Interviewer: The target is a carboxymuconolactone decarboxylase family protein from an unclassified Streptomyces: MIELVQIRASRLNGCAYCLHMHTTDARKAGENEERLHMVQAWHDATHFCTPSEQAALALTEAITQITDGVPDDVFNRATEHFEDTGLAQLISVILTINTWNRIAITTAKIAGTDERH

The starting design is a 90-residue minibinder: GNAIVYEEDGKYVMEATDIYKAPFARLVSSVAEDEARLIASVLGVNVEIASSAKYMKDENGEDVARIILRVSEIESKEAAEFFRQLMKGF

Predicted structure:
């Protein structure tokens, strides 16, 4: 789930450095290739994501594209799947990946140039 | 970046590293430490947080810094893995 959140945020922000890193790591961890492609279109790909993953992705989209806030139905959906501690952790994942996306873009990091490769 | 977890003296350490242009070294170090403090707060854990920078030239002769964030004294492997997962975007 954390990888899906990190991939969704990185795609929305257009962070090639982070998107390459997180999709590469998810593949190495055995993530299904088709599922990785469906993250950006998860609304019509319900068989590829669990209900809790869908709630996390909806919250990720709202927090990443924050201009119109987080709709009540998006937040309430998250509370249905994540208890207070789990929800706080999920929000921290979303905020942290958005921070790294912004740092990587601002500092002109190039996809595939991290030391692991 | 490169983020790993290992055991030290019965507790866990998470180290994350990457290379940035030298003028950004202090910014990135500061942000990494603050993110680690946020994660520690959200997990409700007490950890030691430190960062360092090693300055060098890249292959094109530009000034760069390898920045290392170290989170240590982590009590559980689960907490250490959470730090690793969030900090590897570093």
């Amino acid at each position: 789930m954390i990888e899906l959140v990190q991939i969704r945020a990185s795609r929305l922000n257009g962070c090639a450095y982070c998107l390459h890193m997180h999709t590469t790591d998810a593949r190495k961890a055995g993530e299904n290739e088709e599922r990785l492609h469906m993250v950006q279109a998860w609304h019509d790909a319900t068989h590829f994501c669990t209900p809790s993953e869908q709630a996390a992705l909806a919250l990720t989209e709202a927090i990443t594209q924050i201009t119109d806030g987080v709709p009540d139905d998006v937040f309430n959906r998250a509370t249905e799947h994540f208890e207070d501690t789990g929800l706080a952790q999920l929000i921290s994942v979303i905020l942290t990946i958005n921070t790294w996306n912004r740092i990587a873009i601002t500092t002109a990091k190039i996809a595939g140039t991290d030391e692991r490769h | 970046g490169n983020a790993i977890v290992y055991e030290e003296d019965g507790k866990y350490v998470m180290e994350a590293t990457d290379i940035y242009k030298a003028p950004f070294a202090r910014l990135v170090s500061s942000v990494a430490e603050d993110e680690a403090r946020l994660i520690a707060s959200v997990l409700g854990v007490n950890v030691e947080i430190a960062s360092s920078a090693k300055y060098m030239k890249d292959e094109n002769g530009e000034d760069v810094a390898r920045i290392i964030l170290r989170v240590s004294e982590i009590e559980s492997k689960e907490a250490a893995e959470f730090f690793r997962q969030l900090m590897k975007g570093f």

Where do they meet?

Designer: On a mostly helical surface. The binder's first helix follows the target from Ala88 to Thr107, passing Trp100 and Ile103. Its second helix also meets Trp100 and reaches the target's Ile2, Gln6 and Asp25, while its second strand lies by a target loop carrying Lys109 and Glu115. All structures and outcomes here are computed, not measured.

Interviewer: Substitutions are always in the binder, and the partners I name are the target's. How would you classify serine in place of Gly1, which grazes Tyr17, Met21, Asp114 and Arg116: binding increased, decreased or unchanged?

Designer: Unchanged, by prediction. Serine brushes the same residues except Arg116 and adds nothing firm. The starting design remains the parent, the best so far, on which each candidate is built.

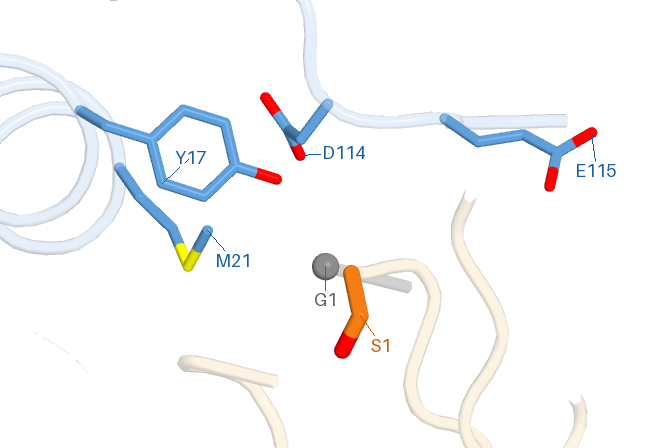
Serine (orange) in place of Gly1 (gray), with the target's Tyr17, Met21, Asp114 and Glu115 in blue. Throughout, dashed lines are the polar contacts of just the one model drawn; only those that persist from model to model count as bonds in the text.

Interviewer: I'm thinking about valine in place of Gly1, leucine in place of Glu35 and tryptophan in place of Gly89. Glu35, in the first helix, hydrogen-bonds to Thr96 and lies against Thr99 and Trp100; Gly89, in the tail, skims Met21, His22 and Trp100. Worth it?

Designer: Probably not; binding is predicted to fall sharply. Valine's backbone bonds to the target's Asp114 and Arg116, and tryptophan bonds to its Gln6 and His22, but leucine cannot keep the Thr96 bond. That loss or the added bulk may outweigh the gains.

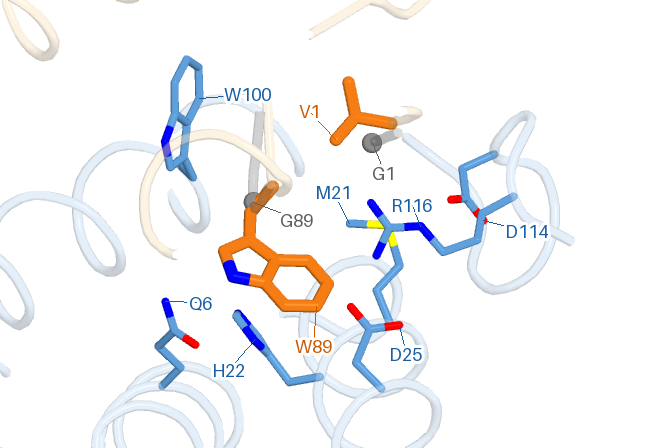
Tryptophan in place of Gly89 and valine in place of Gly1, with the target's Gln6, His22, Trp100, Asp114 and Arg116.

Interviewer: True or false: serine in place of Asp18, with lysine in place of Glu59, would boost affinity. Asp18, on the second strand, bonds to Tyr17 and forms a salt bridge with Lys109, close to Glu115. Glu59 sits in a loop without a steady partner.

Designer: True, predicted affinity goes up, and this becomes the parent. Serine hydrogen-bonds to the target's Lys109, and both ends of the binder gain backbone bonds to Tyr17. Relief of repulsion from Glu115 is plausible, though Lys59 could contribute without a lasting contact.

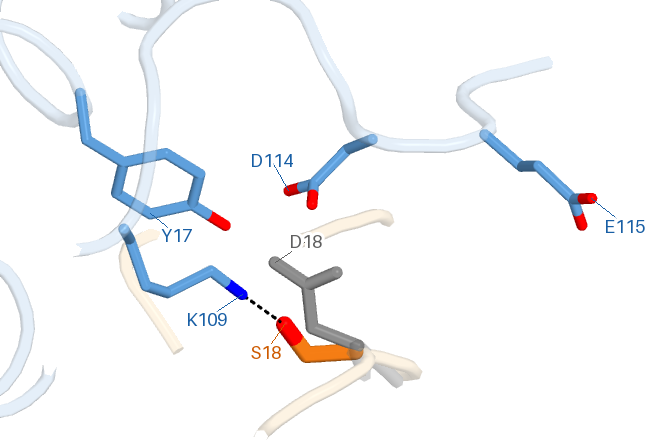
Serine in place of Asp18, with the target's Tyr17, Lys109, Asp114 and Glu115.

Interviewer: Classify phenylalanine in place of Leu38, a first-helix residue that only brushes Thr96.

Designer: Predicted binding increases, and the substitution is carried forward. The ring settles against the target's Ser92, probably filling space that leucine leaves open.

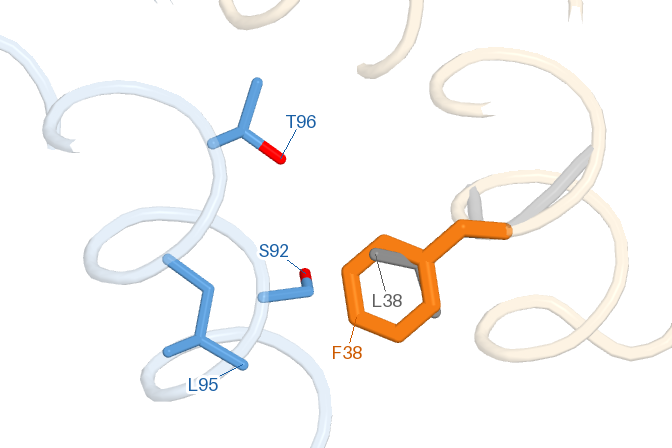
Phenylalanine in place of Leu38, with the target's Ser92, Leu95 and Thr96.

Interviewer: Is it worth putting glutamate in place of Phe24, leucine in place of Glu35 and arginine in place of Leu86? Phe24 rests on Thr107, Glu35 bonds to Thr96, and Leu86, in the second helix, covers Val93 and Thr96.

Designer: Probably not; a large drop is predicted. Arginine finds hydrogen bonds to the target's Gln89 backbone and Ser92, but position 35 again loses its Thr96 bond. Partly burying charges where hydrophobic side chains sat may also cost, since charged groups must shed water.

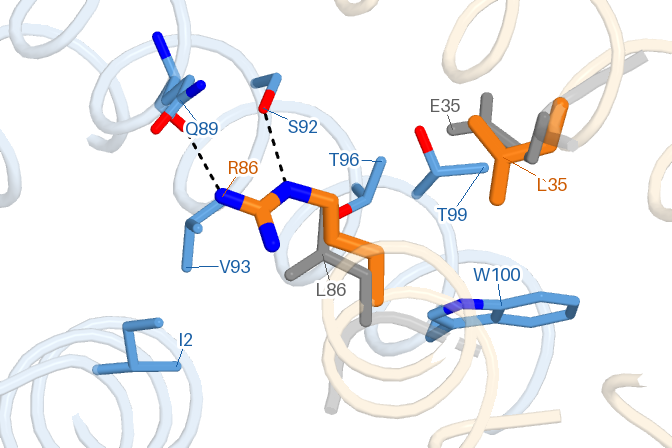
Arginine in place of Leu86 and leucine in place of Glu35, with the target's Gln89, Ser92, Val93, Thr96 and Trp100.

Interviewer: True or false: affinity rises with asparagine in place of Glu73 and glutamine in place of Phe90. Glu73, in a loop, has no stable contact; the terminal Phe90 leans on Trp100 and bonds to Tyr17 through its backbone.

Designer: False; modelled affinity stays level, and the parent stands. Glutamine still meets the target's Trp100. Its Tyr17 bond goes, as does the bond from the binder's Ser18 to Lys109, at no evident net cost.

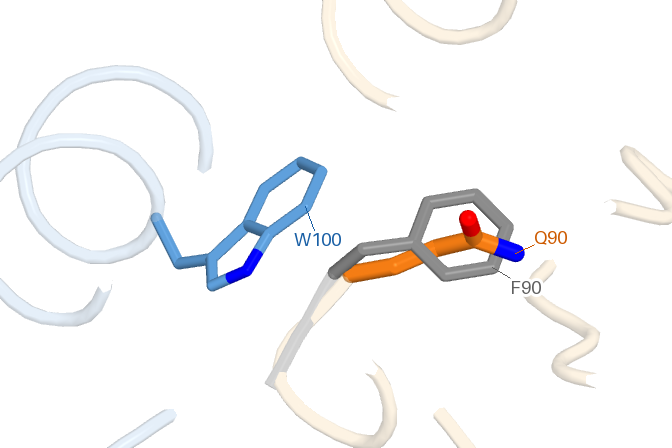
Glutamine in place of Phe90, with the target's Trp100.

Interviewer: Classify glutamate in place of Ser18, aspartate in place of Glu35 and arginine in place of Lys88. Ser18 bonds to Lys109, Glu35 spans Thr96, Thr99 and Trp100, and Lys88 touches His22 while pairing with Glu3 and Asp25.

Designer: Decreased, in the prediction. Glutamate bridges to the target's Lys109 but returns negative charge beside Glu115. The shorter aspartate bonds to Thr96 and Trp100 yet loses the packing, and arginine trades Glu3 for Asp114. Any of these could be responsible.

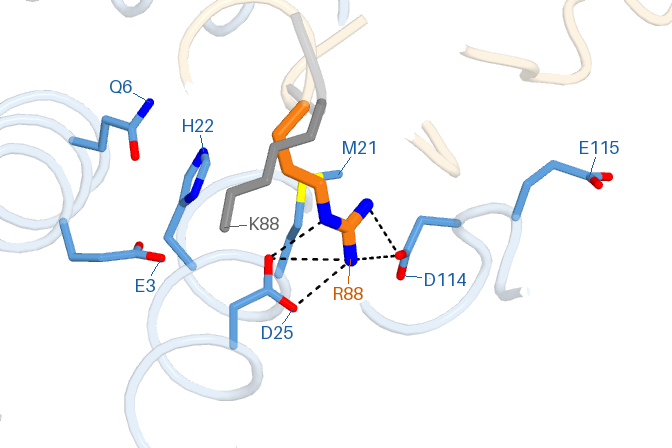
Arginine in place of Lys88, with the target's Glu3, Met21, His22, Asp25 and Asp114.

Interviewer: What about valine in place of Ala3, valine in place of Ile68 and leucine in place of Phe83? They sit in the first strand, fourth strand and second helix, none steadily touching the target. Worth it?

Designer: Probably, yes. A gain is predicted, making this the parent. The new residues have no steady target contact either, but the binder's Gln85 gains hydrogen bonds to Glu3 and Gln6, while its Arg66 loses a salt bridge to Glu115. Repacking within the binder may adjust how it sits, though no single substitution can be credited.

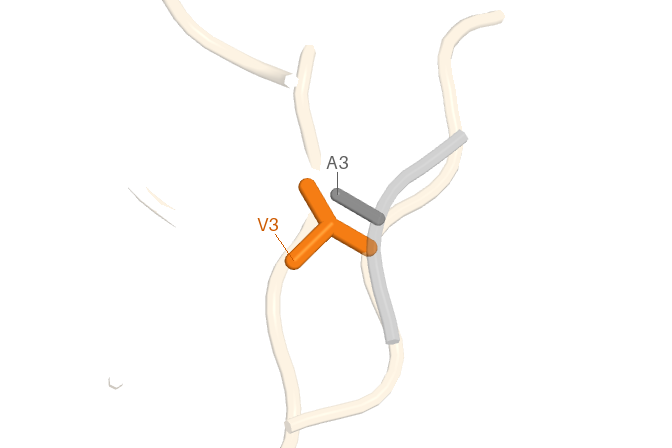
Valine in place of Ala3, with no target residue near enough to draw.

Interviewer: True or false: tyrosine in place of Phe90, against Trp100, would boost affinity.

Designer: False; computed affinity goes down. The Trp100 packing and Tyr17 backbone bond both persist, so the contacts don't explain why the hydroxyl hurts.

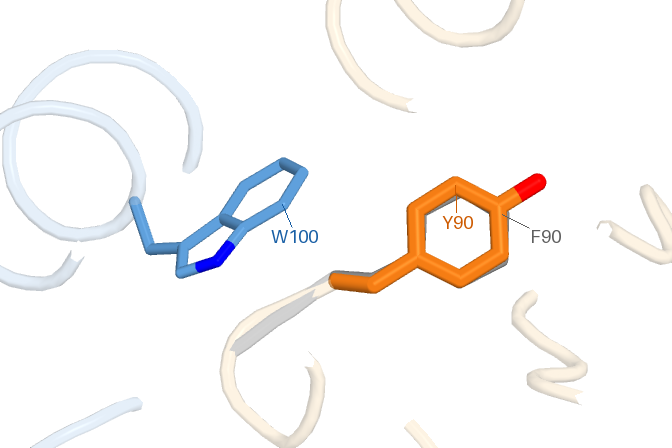
Tyrosine in place of Phe90, with the target's Trp100.

Interviewer: Classify serine in place of Tyr20, phenylalanine in place of Leu86 and leucine in place of Met87. Tyr20 lies across Ile103, Thr107 and Lys109, Leu86 against Val93 and Thr96, and Met87 against Trp100.

Designer: Greatly decreased, by prediction. This candidate cannot be placed reliably on the target, so its contacts are unknown. Losing the broad tyrosine ring or crowding position 86 might be the cause.

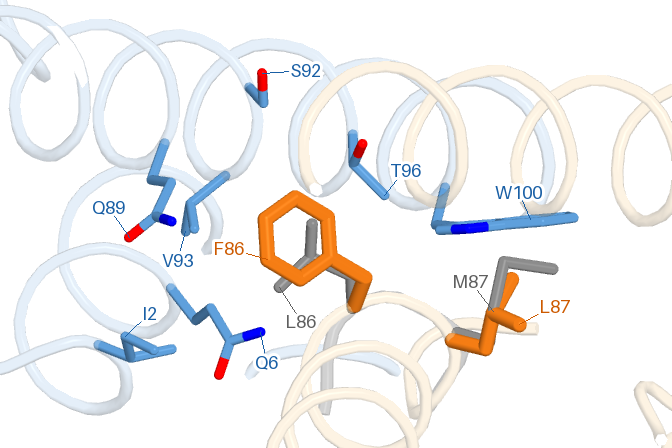
Phenylalanine in place of Leu86 and leucine in place of Met87, with the target's Val93, Thr96 and Trp100.

Interviewer: Is methionine in place of Phe90 worthwhile at that Trp100 contact?

Designer: Not for binding; no change is expected, so the parent stays. Methionine keeps the packing and the backbone bond to the target's Tyr17, suggesting that a ring is not essential here.

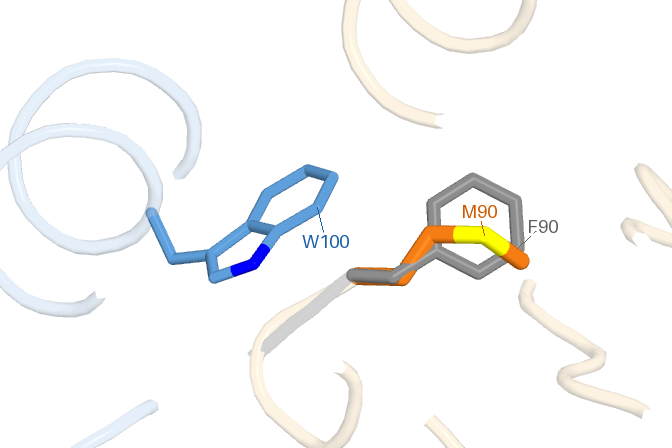
Methionine in place of Phe90, with the target's Trp100.

Interviewer: True or false: proline in place of Gly89, with glutamine in place of Phe90, would help. Gly89 lightly touches Tyr17, Cys18, Met21 and Trp100, while Phe90 meets Tyr17 and Trp100.

Designer: False; predicted affinity falls, although proline fits against the target's Cys18, Met21 and Trp100 and takes over the Tyr17 bond. Glutamine is tolerated in an earlier candidate, so I suspect proline restricts a tail that needs glycine's freedom.

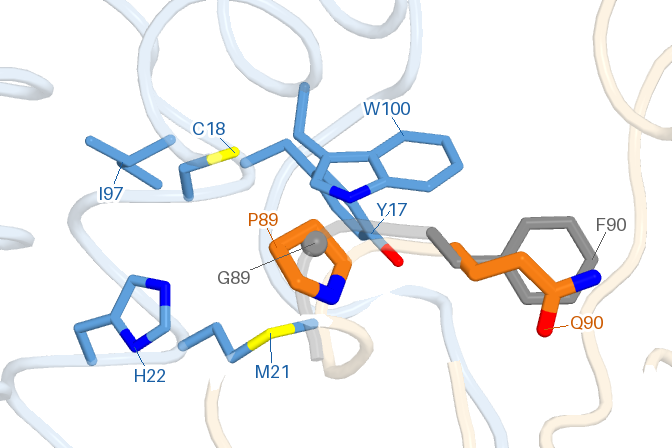
Proline in place of Gly89 and glutamine in place of Phe90, with the target's Tyr17, Cys18, Met21 and Trp100.

Interviewer: Classify alanine in place of Val3, phenylalanine in place of Met87 and methionine in place of Phe90. Val3 has no regular partner; the others both touch Trp100.

Designer: Unchanged, as modelled, and not carried forward. Both replacements beside the target's Trp100 still lie against it. The binder's Gln85 loses its side-chain bonds, which cautions against giving those too much credit.

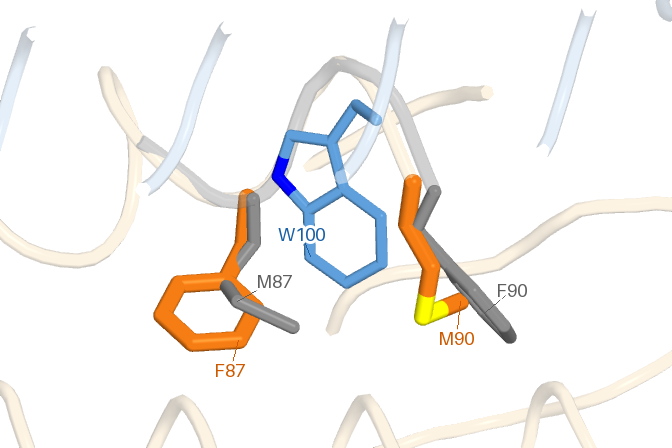
Methionine in place of Phe90 and phenylalanine in place of Met87, with the target's Trp100.

Interviewer: Consider aspartate in place of Ser18, glutamine in place of Glu35 and isoleucine in place of Phe82. Ser18 bonds to Lys109, Glu35 to Thr96, and Phe82, in the second helix, nestles among Ile2, Gln89 and Val93. Worth it?

Designer: Probably not; binding is expected to fall steeply. Glutamine keeps the Thr96 bond, but isoleucine loses hold of the target, and aspartate again sits near the target's Glu115. Lost ring packing and renewed repulsion are likely contributors.

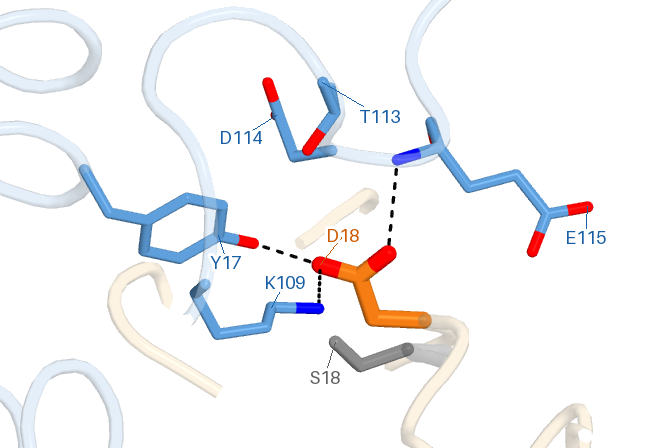
Aspartate in place of Ser18, with the target's Tyr17, Lys109, Asp114 and Glu115.

Interviewer: True or false: isoleucine in place of Val42, which meets Ala88, Gln89 and Ser92 from the first helix, would raise affinity.

Designer: False; predicted affinity stays level, and valine stays. Isoleucine retains the target's Gln89 and Ser92 but not Ala88, so the extra carbon seems to buy nothing.

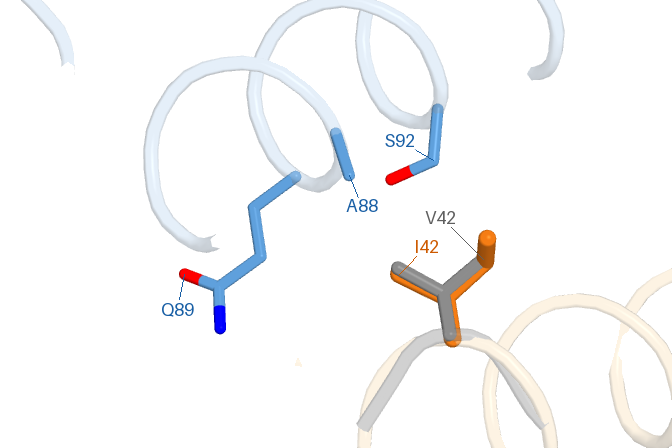
Isoleucine in place of Val42, with the target's Ala88, Gln89 and Ser92.

Interviewer: Classify glutamate in place of Lys21, glutamine in place of Phe24 and tyrosine in place of Met87. Lys21 skims Thr107 and Ala108, Phe24 rests on Thr107, and Met87 on Trp100.

Designer: Sharply decreased, in the prediction. Glutamate has no steady contact, glutamine and tyrosine keep the old partners, and the binder's Val31 slips off Trp100. Both candidates with a polar residue at 24 fare badly, hinting at a hydrophobic preference, but neither isolates it.

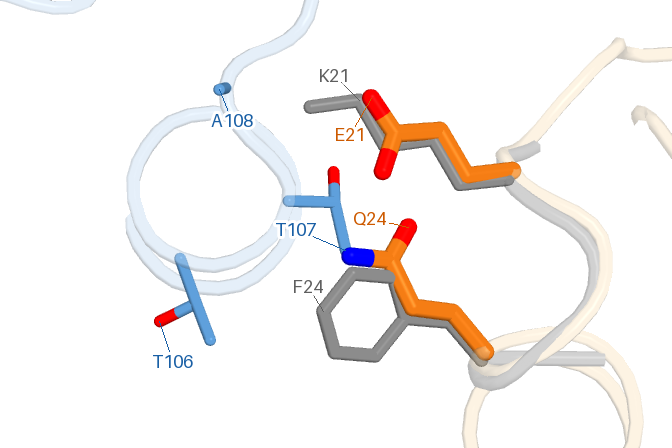
Glutamine in place of Phe24 and glutamate in place of Lys21, with the target's Thr106, Thr107 and Ala108.

Interviewer: Would aspartate in place of Phe38, asparagine in place of Gln85 and glutamine in place of Lys88 be worth it? Phe38 touches Ser92; Gln85 meets Ile2, Glu3 and Gln6; Lys88 pairs with Glu3 and Asp25.

Designer: Probably not; a large loss is predicted. Aspartate makes no lasting contact, asparagine keeps only a backbone bond to the target's Gln6, and neutral glutamine forfeits the salt bridges. These losses probably add up.

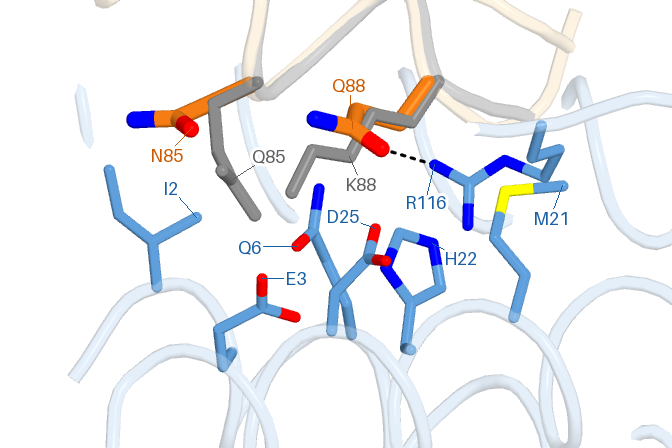
Glutamine in place of Lys88 and asparagine in place of Gln85, with the target's Ile2, Glu3, Gln6, His22 and Asp25.

Interviewer: True or false: histidine in place of both Gly1 and Phe90 would boost affinity. Gly1's backbone now bonds to Tyr17, Asp114 and Arg116, and Phe90 still meets Tyr17 and Trp100.

Designer: False; computed affinity drops a long way. The binder's His1 merely grazes the target's Lys28 and Arg116, and its His90 keeps Trp100 but loses Tyr17. Loosening both ends together may be the reason.

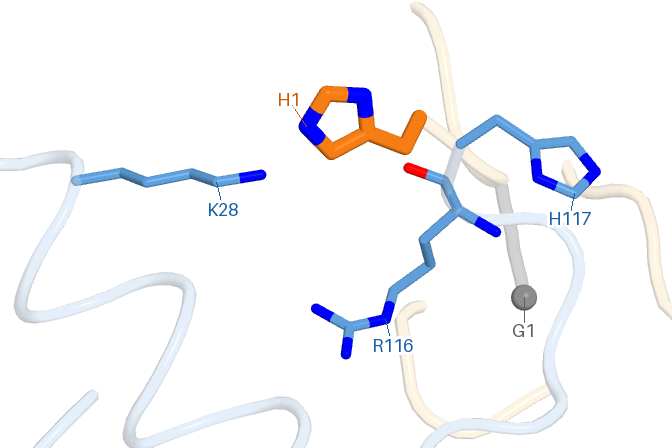
Histidine in place of Gly1, the old binder overlaid on the new pose, with the target's Lys28, Arg116 and His117.

Interviewer: Classify serine in place of Phe90, starting from those same Tyr17 and Trp100 contacts.

Designer: Decreased, by prediction. Serine still touches the target's Trp100, but the Tyr17 bond goes, along with the binder's Ser18 bond to Lys109. The level candidate carrying glutamine loses those too, so serine's smaller packing surface is a likelier explanation.

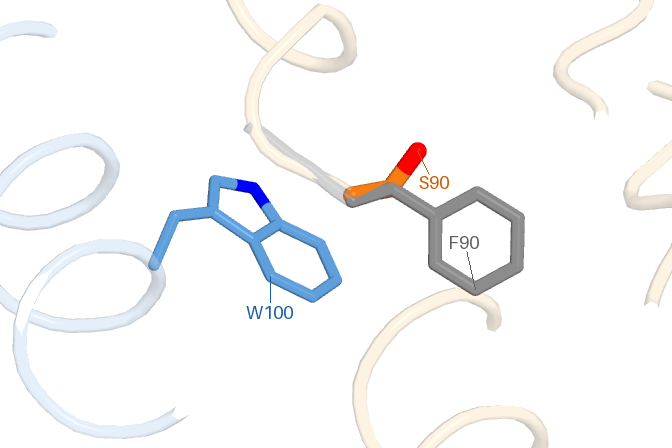
Serine in place of Phe90, with the target's Trp100.

Interviewer: Which design comes out best overall?

Designer: The one with serine in place of Asp18, lysine in place of Glu59, phenylalanine in place of Leu38, valine in place of both Ala3 and Ile68, and leucine in place of Phe83. It is predicted to bind far better than the start, with a confidently modelled interface: GNVIVYEEDGKYVMEATSIYKAPFARLVSSVAEDEARFIASVLGVNVEIASSAKYMKDKNGEDVARIVLRVSEIESKEAAEFLRQLMKGF

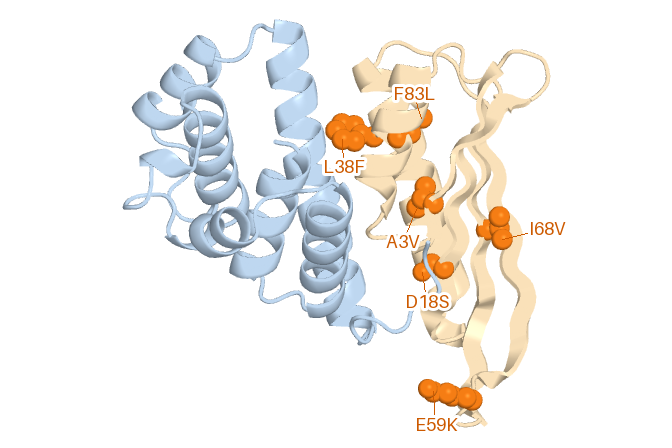
The final complex, with the target pale blue, the binder pale orange and side chains that differ from the start as orange spheres.

Interviewer: So what does this target want from a binder?

Designer: The predictions favor hydrophobic cover along its helical face. The binder's Val31, Met87 and Phe90 surround the target's Trp100; its Phe82 and Leu86 cover Val93; and its Tyr20 and Phe24 meet Thr107. Phenylalanine at binder position 38 is the one gain traced to a single substitution. Position 42 accepts valine or isoleucine, and 90 accepts phenylalanine, methionine and apparently glutamine, but does worse with tyrosine or serine.

On the binder's polar side, they favor a small neutral serine at 18, glutamate at 35 reaching the target's Thr96, glutamine at 85, and lysine at 88 facing the target's Glu3 and Asp25. Glycine suits 1 and 89, and packing away from the interface deserves attention too.

They lean against an acid at 18, leucine at 35, polar residues at 24, shrinking the rings at 20, 38 or 82, and bulk at 86 or 89. Those warnings mostly come from combined substitutions, so each is tentative. Extra contacts alone are no assurance of better predicted binding.